# Designing a minibinder against leucine-rich repeat-containing protein 51

The target was leucine-rich repeat-containing protein 51 from Cryptophyceae, possibly a single domain of it, and the binder was an 83-residue helical minibinder.

Target sequence: MEKKDASLARRSSLRRGNSSSALDEQSAHNHQEGQMSPTRPLKTGSASSAHTLMQNPQGPPLDYSFLEIKVIEELREVMPRSGFRKCPPDTIEDPTGLTGPNPLKEEWVKPPRDDLQTQALKLGNNQLTALPPVFHIILREVMDRPRHLSWIDLSFNMLEDVPQVLGSYPGLSVVYLHANRIRKTGDAQVLAELPQLRSLALHGNPCEQTKNYRLIVAGMLGGLRSLDFCAITLIDREKANAFYAGFTKARSSRDSHD

Starting binder: MSKEKATPEQLKKFREGLDVLVETGIMSKEDAEEEYEELKESENPPGIPGMVALLQASLEELKKTNPRVAEEVERQEEEAKKQ

Modelled complex:
């Protein structure tokens, strides 16, 4: 009895989850009175805020957490727990090629404002084993400007690698990959070219057991300001840069086992 | 720092790939137009894989798991050879 109720409660809770937690993190560095919603632009006045100037207010995160998602295509079949996805198509094609009404259309929640831009995606606590290139196609269906994705939570999944597709999102500033099955610290190299990346979580993966794990990751990702919810201080940065330069020379002779 | 816009050849190839997704029902016509317009307007930072490469990787993955995509890619390639 209660298993069905728990399933229905997950759907209904999409309207009241922790949809604004990523926005709250960014707002903590920008002074904000009242509600933490991005419906009112923050006053700009510091060098750090020059990269947060947006013409449209941010919408709440698209929250697909705790939905037992095994493959990313399943986002076409469920509503997020909270946040405002794009309007689903009116019709869908079943496996036999027959076209019929899309049941998700009747569950769709119209955003309270037409000008909200969603830039955060929560996929934590699912059963994803990969996030393949088709992720972009799926993201186009649920977000208006998918290349503007700035915040992604992939924590508590079954990912065996850092998804290569993340390297294609130049707006990413926060990436959570903690509590997965990632074996190689070198997989994080895909993130090294992301100009906006400031915060990464990778703890709780097998790769954390790598000797000098923090120095390797911080050295690989020169713009990173926080790793595993801990600030990278100037001294940490200097140590990481020096260590990583020596590490890359040695790494070319030691394949595979971080 | 200069950024690069898509060339006409890249735009054509990108459109061809989007047409596969539309013909196979994977992407709506509306979403495909949004992808195309975003490519035309975008300037990629150095070192970031472009949208053309991302679409190609997506199509290669889909060909492995979706026979309709594989058939549509072959059909499109055969038409190009007849030109």
């Amino acid at each position: 009895m209660e298993k069905k109720d728990a399933s229905l409660a997950r759907r209904s809770s999409l309207r009241r989850g922790n949809s604004s937690s990523a926005l709250d993190e960014q707002s903590a560095h920008n002074h904000q009175e009242g509600q933490m919603s991005p419906t009112r632009p923050l006053k700009t006045g510091s060098a750090s805020s020059a990269h947060t100037l947006m013409q449209n207010p941010q919408g709440p995160p698209l929250d697909y957490s705790f939905l037992e998602i095994k493959v990313i295509e399943e986002l076409r079949e469920v509503m997020p727990r909270s946040g405002f996805r794009k309007c689903p198509p009116d019709t869908i094609e079943d496996p036999t090629g027959l076209t019929g009404p899309n049941p998700l259309k009747e569950e769709w929640v119209k955003p309270p404002r037409d000008d909200l831009q969603t830039q955060a995606l929560k996929l934590g606590n699912n059963q994803l084993t990969a996030l393949p290139p088709v992720f972009h196609i799926i993201l186009r269906e649920v977000m208006d400007r998918p290349r503007h994705l700035s915040w992604i939570d992939l924590s508590f999944n079954m990912l065996e690698d850092v998804p290569q597709v993340l390297g294609s999102y130049p707006g990413l500033s926060v990436v959570y990959l903690h509590a997965n099955r990632i074996r190689k610290t070198g997989d994080a190299q895909v993130l090294a070219e992301l100009p906006q990346l400031r915060s990464l979580a990778l703890h709780g993966n097998p790769c954390e057991q790598t000797k000098n794990y923090r120095l390797i990751v911080a050295g690989m990702l020169g713009g990173l300001r926080s790793l595993d919810f801990c600030a990278i201080t100037l001294i940490d940065r200097e140590k990481a840069n020096a260590f990583y330069a020596g590490f890359t020379k040695a790494r070319s002779s030691r394949d595979s086992h971080d | 720092m200069s950024k690069e816009k898509a060339t006409p050849e890249q735009l054509k190839k990108f459109r061809e790939g989007l047409d596969v997704l539309v013909e196979t029902g994977i992407m709506s016509k509306e979403d495909a137009e949004e992808e195309y317009e975003e490519l035309k307007e975008s300037e990629n930072p150095p070192g970031i894989p472009g949208m053309v490469a991302l679409l190609q990787a997506s199509l290669e993955e889909l060909k492995k798991t979706n026979p309709r995509v594989a058939e549509e890619v072959e059909r499109q390639e055969e038409e190009a050879k007849k030109q």

The site on the target was largely helical. It combined a nonpolar patch of Pro132, Pro133, Val134 and Ile137 with His136 and the basic residues Arg76, Lys86, Arg140 and Arg147. The acidic Glu93, Glu141 and Asp144 also lay within it.

In the starting binder, Asp31, Glu34, Glu35 and Glu38 on helix 2 formed salt bridges with the target's Lys86 or Arg140. The binder's Leu21 and Met27 rested against target Ile137, while Leu54, Ala57, Ser58 and Leu62 on helix 3 covered target Pro133 and Val134.

All structures and effects here came from computer prediction, and none was measured in an experiment. Each variant was made from the best design so far, called the incumbent, and compared with it. Mutations always refer to the binder.

## 1. T65K

The predicted effect of T65K was strongly negative. Thr65, on binder helix 3, had made no steady contact with the target, yet with lysine there the binder could no longer be placed with confidence. Lysine is longer than threonine and positively charged, but no lost contact explained the result. The starting design remained the incumbent.

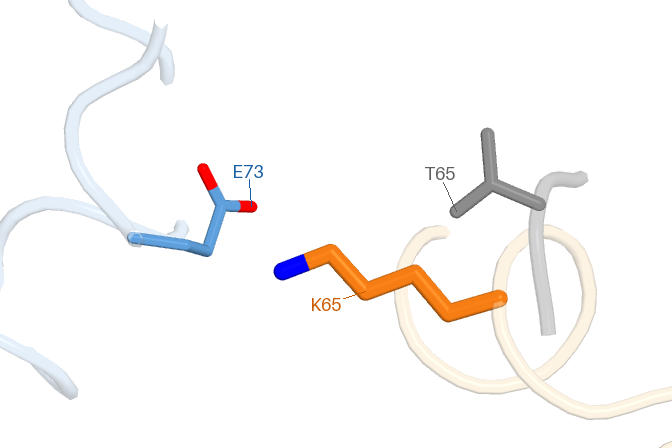
T65K overlaid on the earlier design's pose near target Glu73, with the old side chain in gray, the new one in orange and target residues in blue. Here and below, any dashes link polar atoms that lie close in one sampled model; the text follows the consensus of the predictions, so the two can differ.

## 2. R15K/I26V

Together, R15K and I26V had a positive predicted effect. Position 15, on binder helix 1, had no lasting contact with the target as either arginine or lysine. In the following loop, Ile26 had only grazed target Arg76 and Ile137, whereas Val26 packed against Ile137 and made a hydrogen bond from its backbone to Arg76. Binder Asp31 also came close to the like charge of target Glu141.

Valine is one carbon smaller than isoleucine, which may have let the loop settle closer to the target. Neither mutation was tested alone, however, so neither could take the credit. Both were carried forward in the new incumbent.

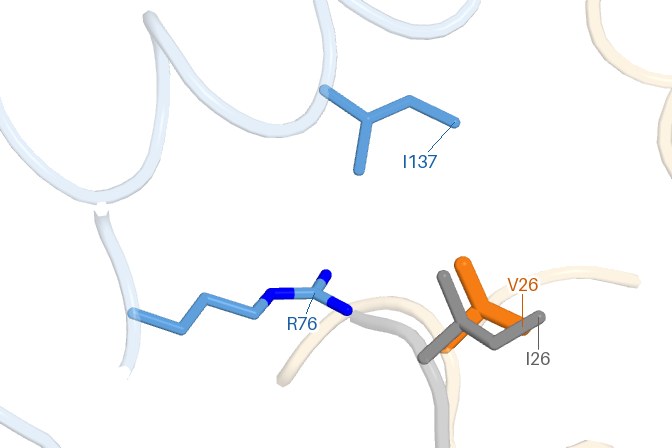
I26V with target Arg76 and Ile137.

## 3. E35R/E38K

For E35R/E38K the predicted effect was negative by a wide margin. In the incumbent, both of these helix 2 glutamates formed salt bridges with target Arg140. Glu35 also lay against that arginine and hydrogen-bonded to target His136.

The variant had no reliable bound pose. Reversing both charges presumably replaced attraction to Arg140 with repulsion, although the share of each mutation was unknown. The pair was discarded.

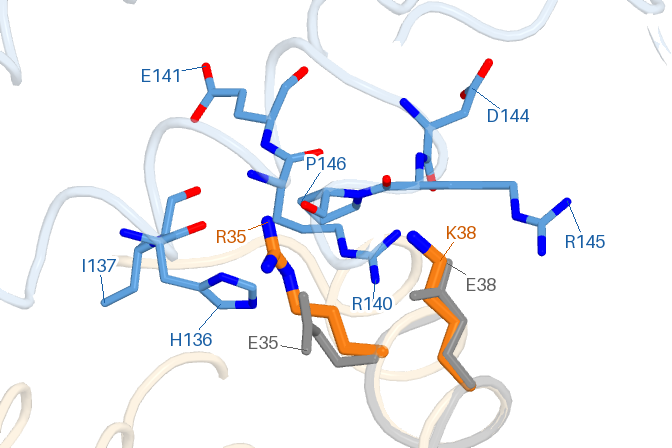
E35R and E38K laid onto the earlier design's pose, with target residues including His136, Arg140, Glu141 and Asp144.

## 4. E35L/E38D

E35L/E38D produced a large negative predicted effect. No confident placement emerged, so new contacts could not be read. Leucine at binder position 35 could offer nonpolar packing, but neither the salt bridge to target Arg140 nor the side-chain hydrogen bond to His136. Aspartate at position 38 kept the charge with a shorter reach toward Arg140. Either change, or both, could have been responsible, and the incumbent stayed.

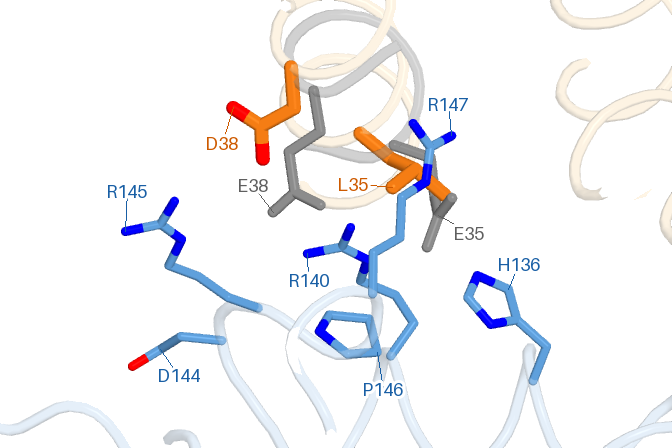
E35L and E38D on the earlier design's pose, with target residues including His136, Arg140 and Arg147.

## 5. E34W

With E34W, the predicted effect was sharply negative. Glu34, on binder helix 2, had formed salt bridges with target Lys86 and Arg140 and packed against the latter, while sitting near the like charge of Asp144.

Tryptophan removed that possible repulsion, but it also put a bulky, neutral ring where a carboxylate had paired with basic side chains. The binding pose became uncertain, suggesting that the salt bridges or the slimmer shape mattered more than the nearby acid. Glu34 was retained.

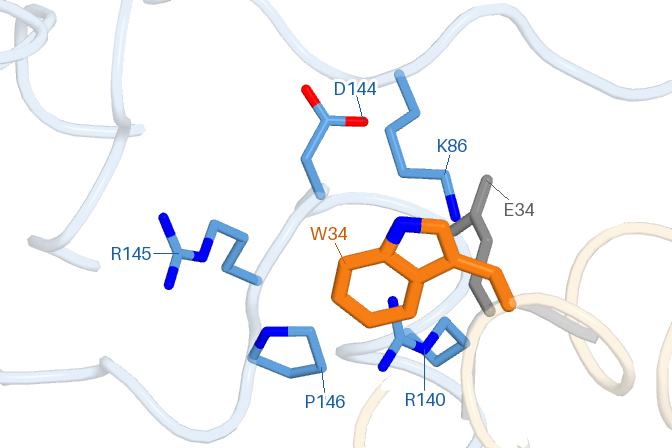
E34W superimposed on the earlier design's pose, with target residues including Lys86, Arg140 and Asp144.

## 6. E35D

The predicted effect of E35D alone was heavily negative. Shortening this binder side chain by one methylene group preserved its charge, yet left the complex without a dependable pose. Aspartate may have been too short to engage target His136 and Arg140 as glutamate had, and it is also a poorer helix former.

Arginine, leucine and aspartate had now all appeared at position 35 in variants that fared badly, and this one isolated the position. Charge alone was evidently insufficient, and Glu35 stayed.

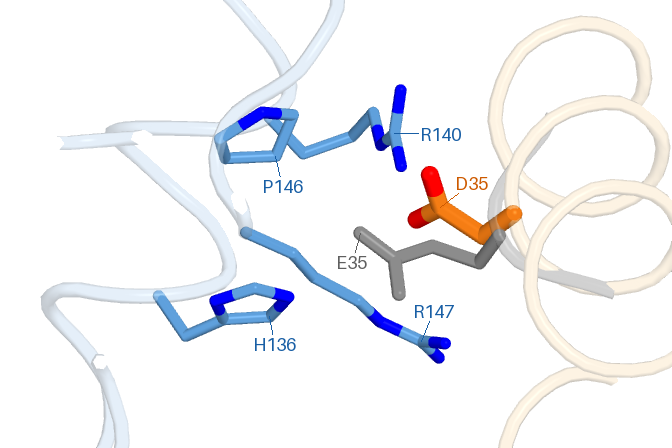
E35D placed on the earlier design's pose, with target His136, Arg140, Pro146 and Arg147.

## 7. G47A

G47A gave a positive predicted effect. Neither glycine nor alanine at this position in binder helix 3 made steady contact with the target. The visible change lay elsewhere, as binder Glu38 gained a salt bridge to target Arg147.

Alanine favors a helix much more than the flexible glycine does, so it may have steadied the binder and indirectly helped position helix 2. The variant became the incumbent, adding G47A to R15K/I26V.

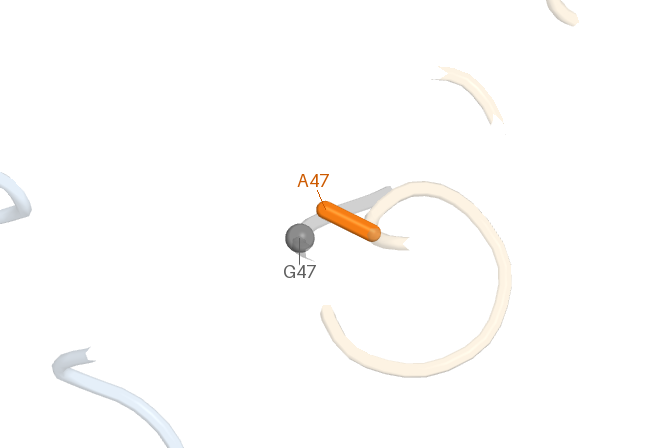
G47A, with no target residue near enough to be drawn.

## 8. M51Y

Introducing M51Y had a strongly negative predicted effect. Met51, on binder helix 3, had lain against target Arg147, and tyrosine did the same. Elsewhere, binder Glu34 stopped packing against target Arg140, and binder Asp31 was no longer close to target Glu141.

An aromatic ring can pair well with arginine, but here the rigid ring may have fitted less well than flexible methionine and shifted helix 2. These modest contact changes only partly accounted for so large a drop. Met51 was kept.

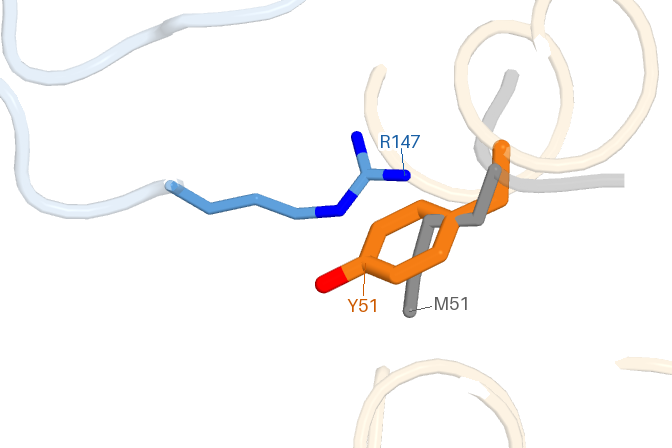
M51Y beside target Arg147.

## 9. M27W/D31E

The combination M27W/D31E was markedly negative in its predicted effect. Met27, in the binder loop before helix 2, had packed on target Ile137. Trp27 reached further, lying against Ile137, Arg140 and Glu141 and hydrogen-bonding to Glu141 and the Ile137 backbone. Binder Ser58 also gained contact with Ile137.

There were losses as well. Glu31 still lay against target Arg140 and near Glu141, but lacked the salt bridge that Asp31 had made to Lys86. Binder Val26 lost both its hydrogen bond to Arg76 and its packing on Ile137. The new contacts apparently did not make up for those displaced, though the two mutations could not be judged separately. Neither was adopted.

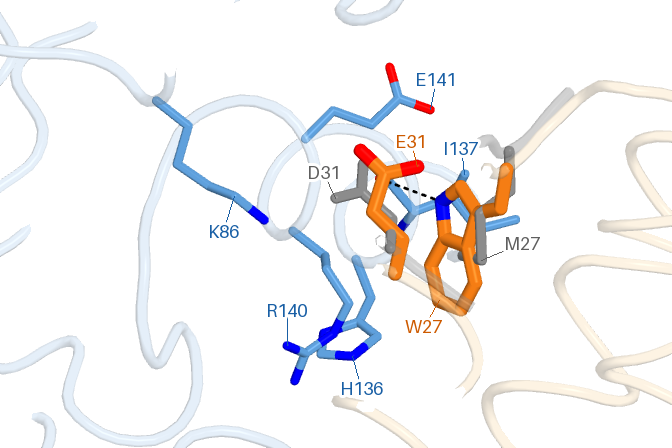
M27W and D31E with target Lys86, His136, Ile137, Arg140 and Glu141.

## 10. M51W/A57F

A large negative predicted effect followed from M51W/A57F. On binder helix 3, Met51 had rested on target Arg147 and the small Ala57 on target Pro133. With large aromatic rings at both positions, no trustworthy pose was found.

Crowding was a plausible cause, and it agreed with the result for tyrosine at position 51. Since A57F was never tried alone, its own effect remained unknown. The incumbent was unchanged.

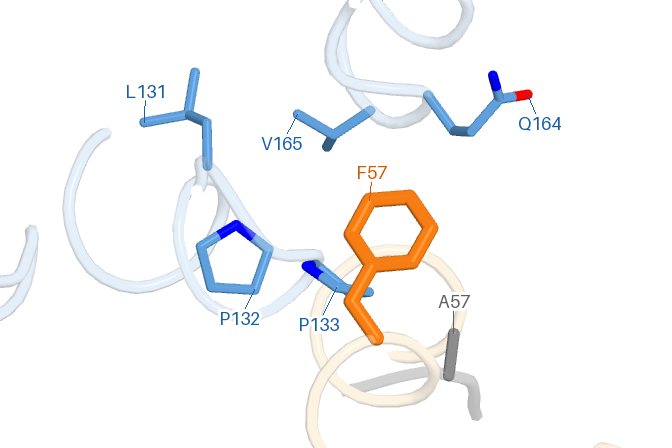
A57F overlaid on the earlier design's pose, with target residues including Pro132, Pro133 and Val165.

## 11. E77D

For E77D, the predicted effect was steeply negative. Position 77, on binder helix 4, had no steady target contact before or after the mutation. Even so, binder Glu38 lost its salt bridge to target Arg147, and binder Glu34 came near the like charge of target Asp144.

Aspartate's weaker preference for helices might have altered the binder's fold slightly, but the contacts did not show how the change reached the interface. The mutation was dropped.

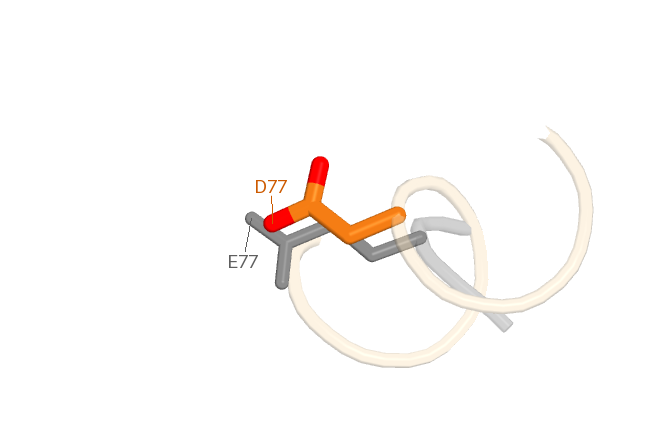
E77D, with no target residue within drawing distance.

## 12. P49I

The predicted effect of P49I was positive. Neither residue at this position in binder helix 3 touched the target consistently, and no change in contacts explained the gain. Proline restricts the backbone and lacks the amide hydrogen used in helical hydrogen bonds, so isoleucine may have allowed a more regular helix or better internal packing. P49I joined the earlier mutations in the new incumbent.

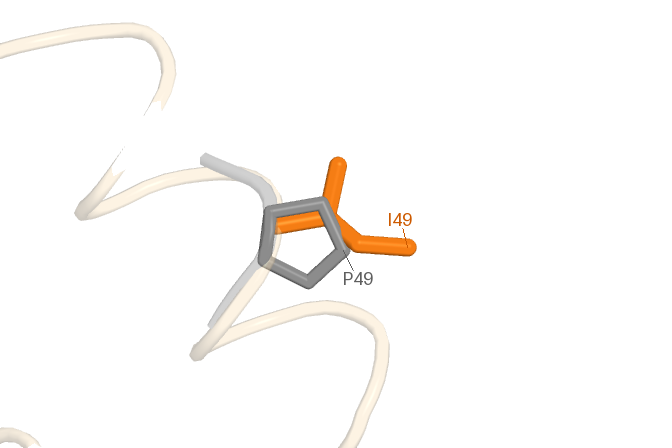
P49I, with no target residue close enough to appear.

## 13. E61M

E61M had a severely negative predicted effect. In the incumbent, Glu61 on binder helix 3 lay against target Pro132 and Val134 and hydrogen-bonded to the Val134 backbone. With methionine, the binder's position could not be confidently predicted.

Methionine might seem well suited to such nonpolar neighbors, but it is a poor hydrogen-bond partner. Glutamate probably did double duty, packing with its carbon chain and anchoring with its polar tip. Glu61 was retained.

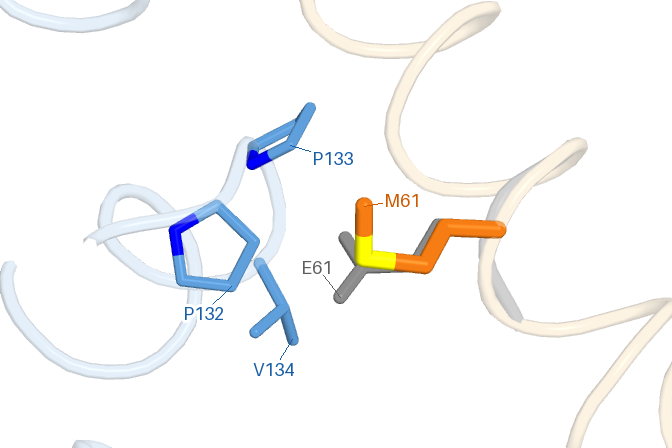
E61M laid onto the earlier design's pose, with target Pro132, Pro133 and Val134.

## 14. K63A

The predicted effect of K63A was negative and large. Lys63, on binder helix 3, had no persistent contact with the target, yet the alanine variant lacked a reliable pose. The contacts offered no explanation, and the incumbent stood.

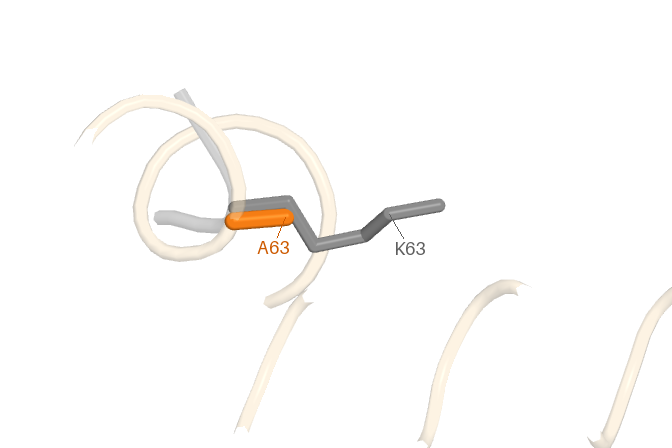
K63A on the earlier design's pose, with no target residue near enough to be shown.

## The best design and what the target favored

The best design was variant 12, carrying R15K/I26V/G47A/P49I. It was predicted to be far better than the start, and its interface was modelled with confidence.

Final binder: MSKEKATPEQLKKFKEGLDVLVETGVMSKEDAEEEYEELKESENPPAIIGMVALLQASLEELKKTNPRVAEEVERQEEEAKKQ

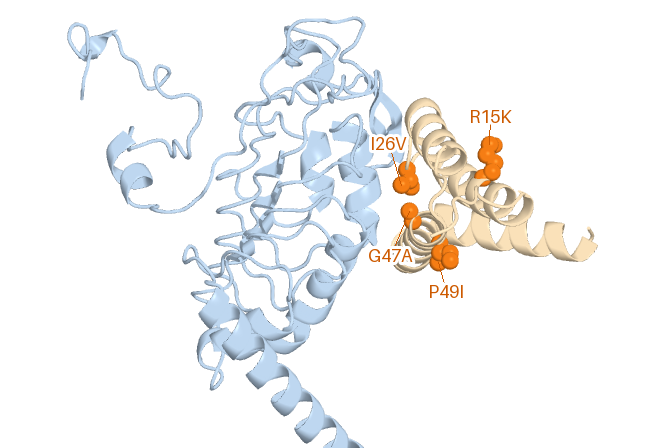
The whole final complex, with the target in pale blue, the binder in pale orange and the side chains that differ from the start as orange spheres.

The predictions favored an acidic face on binder helix 2, with Asp31, Glu34, Glu35 and Glu38 meeting target Lys86, Arg140 and Arg147. The clearest single-mutation evidence was for Glu34 and for Glu35, which also hydrogen-bonded to target His136 and could not be replaced even by aspartate.

Around that face, they favored small or aliphatic side chains. The binder's Leu21, Val26 and Met27 covered target Ile137, with the Val26 backbone bonded to Arg76, and binder Met51 lay on target Arg147. Binder Leu54, Ala57, Ser58 and Leu62 covered target Pro133 and Val134, though none of those four was mutated alone. Binder Ser58 and Glu61 added hydrogen bonds to the target backbone, and binder Arg68 paired with target Glu93. Away from the interface, alanine was preferred to glycine at binder position 47 and isoleucine to proline at 49.

The predictions disfavored variants that removed, reversed or shortened the helix 2 glutamates, gave up the polar tip of Glu61, or added bulky aromatic rings at the interface. They also favored keeping binder Lys63, Thr65 and Glu77, so a residue without target contacts could not be assumed safe to change.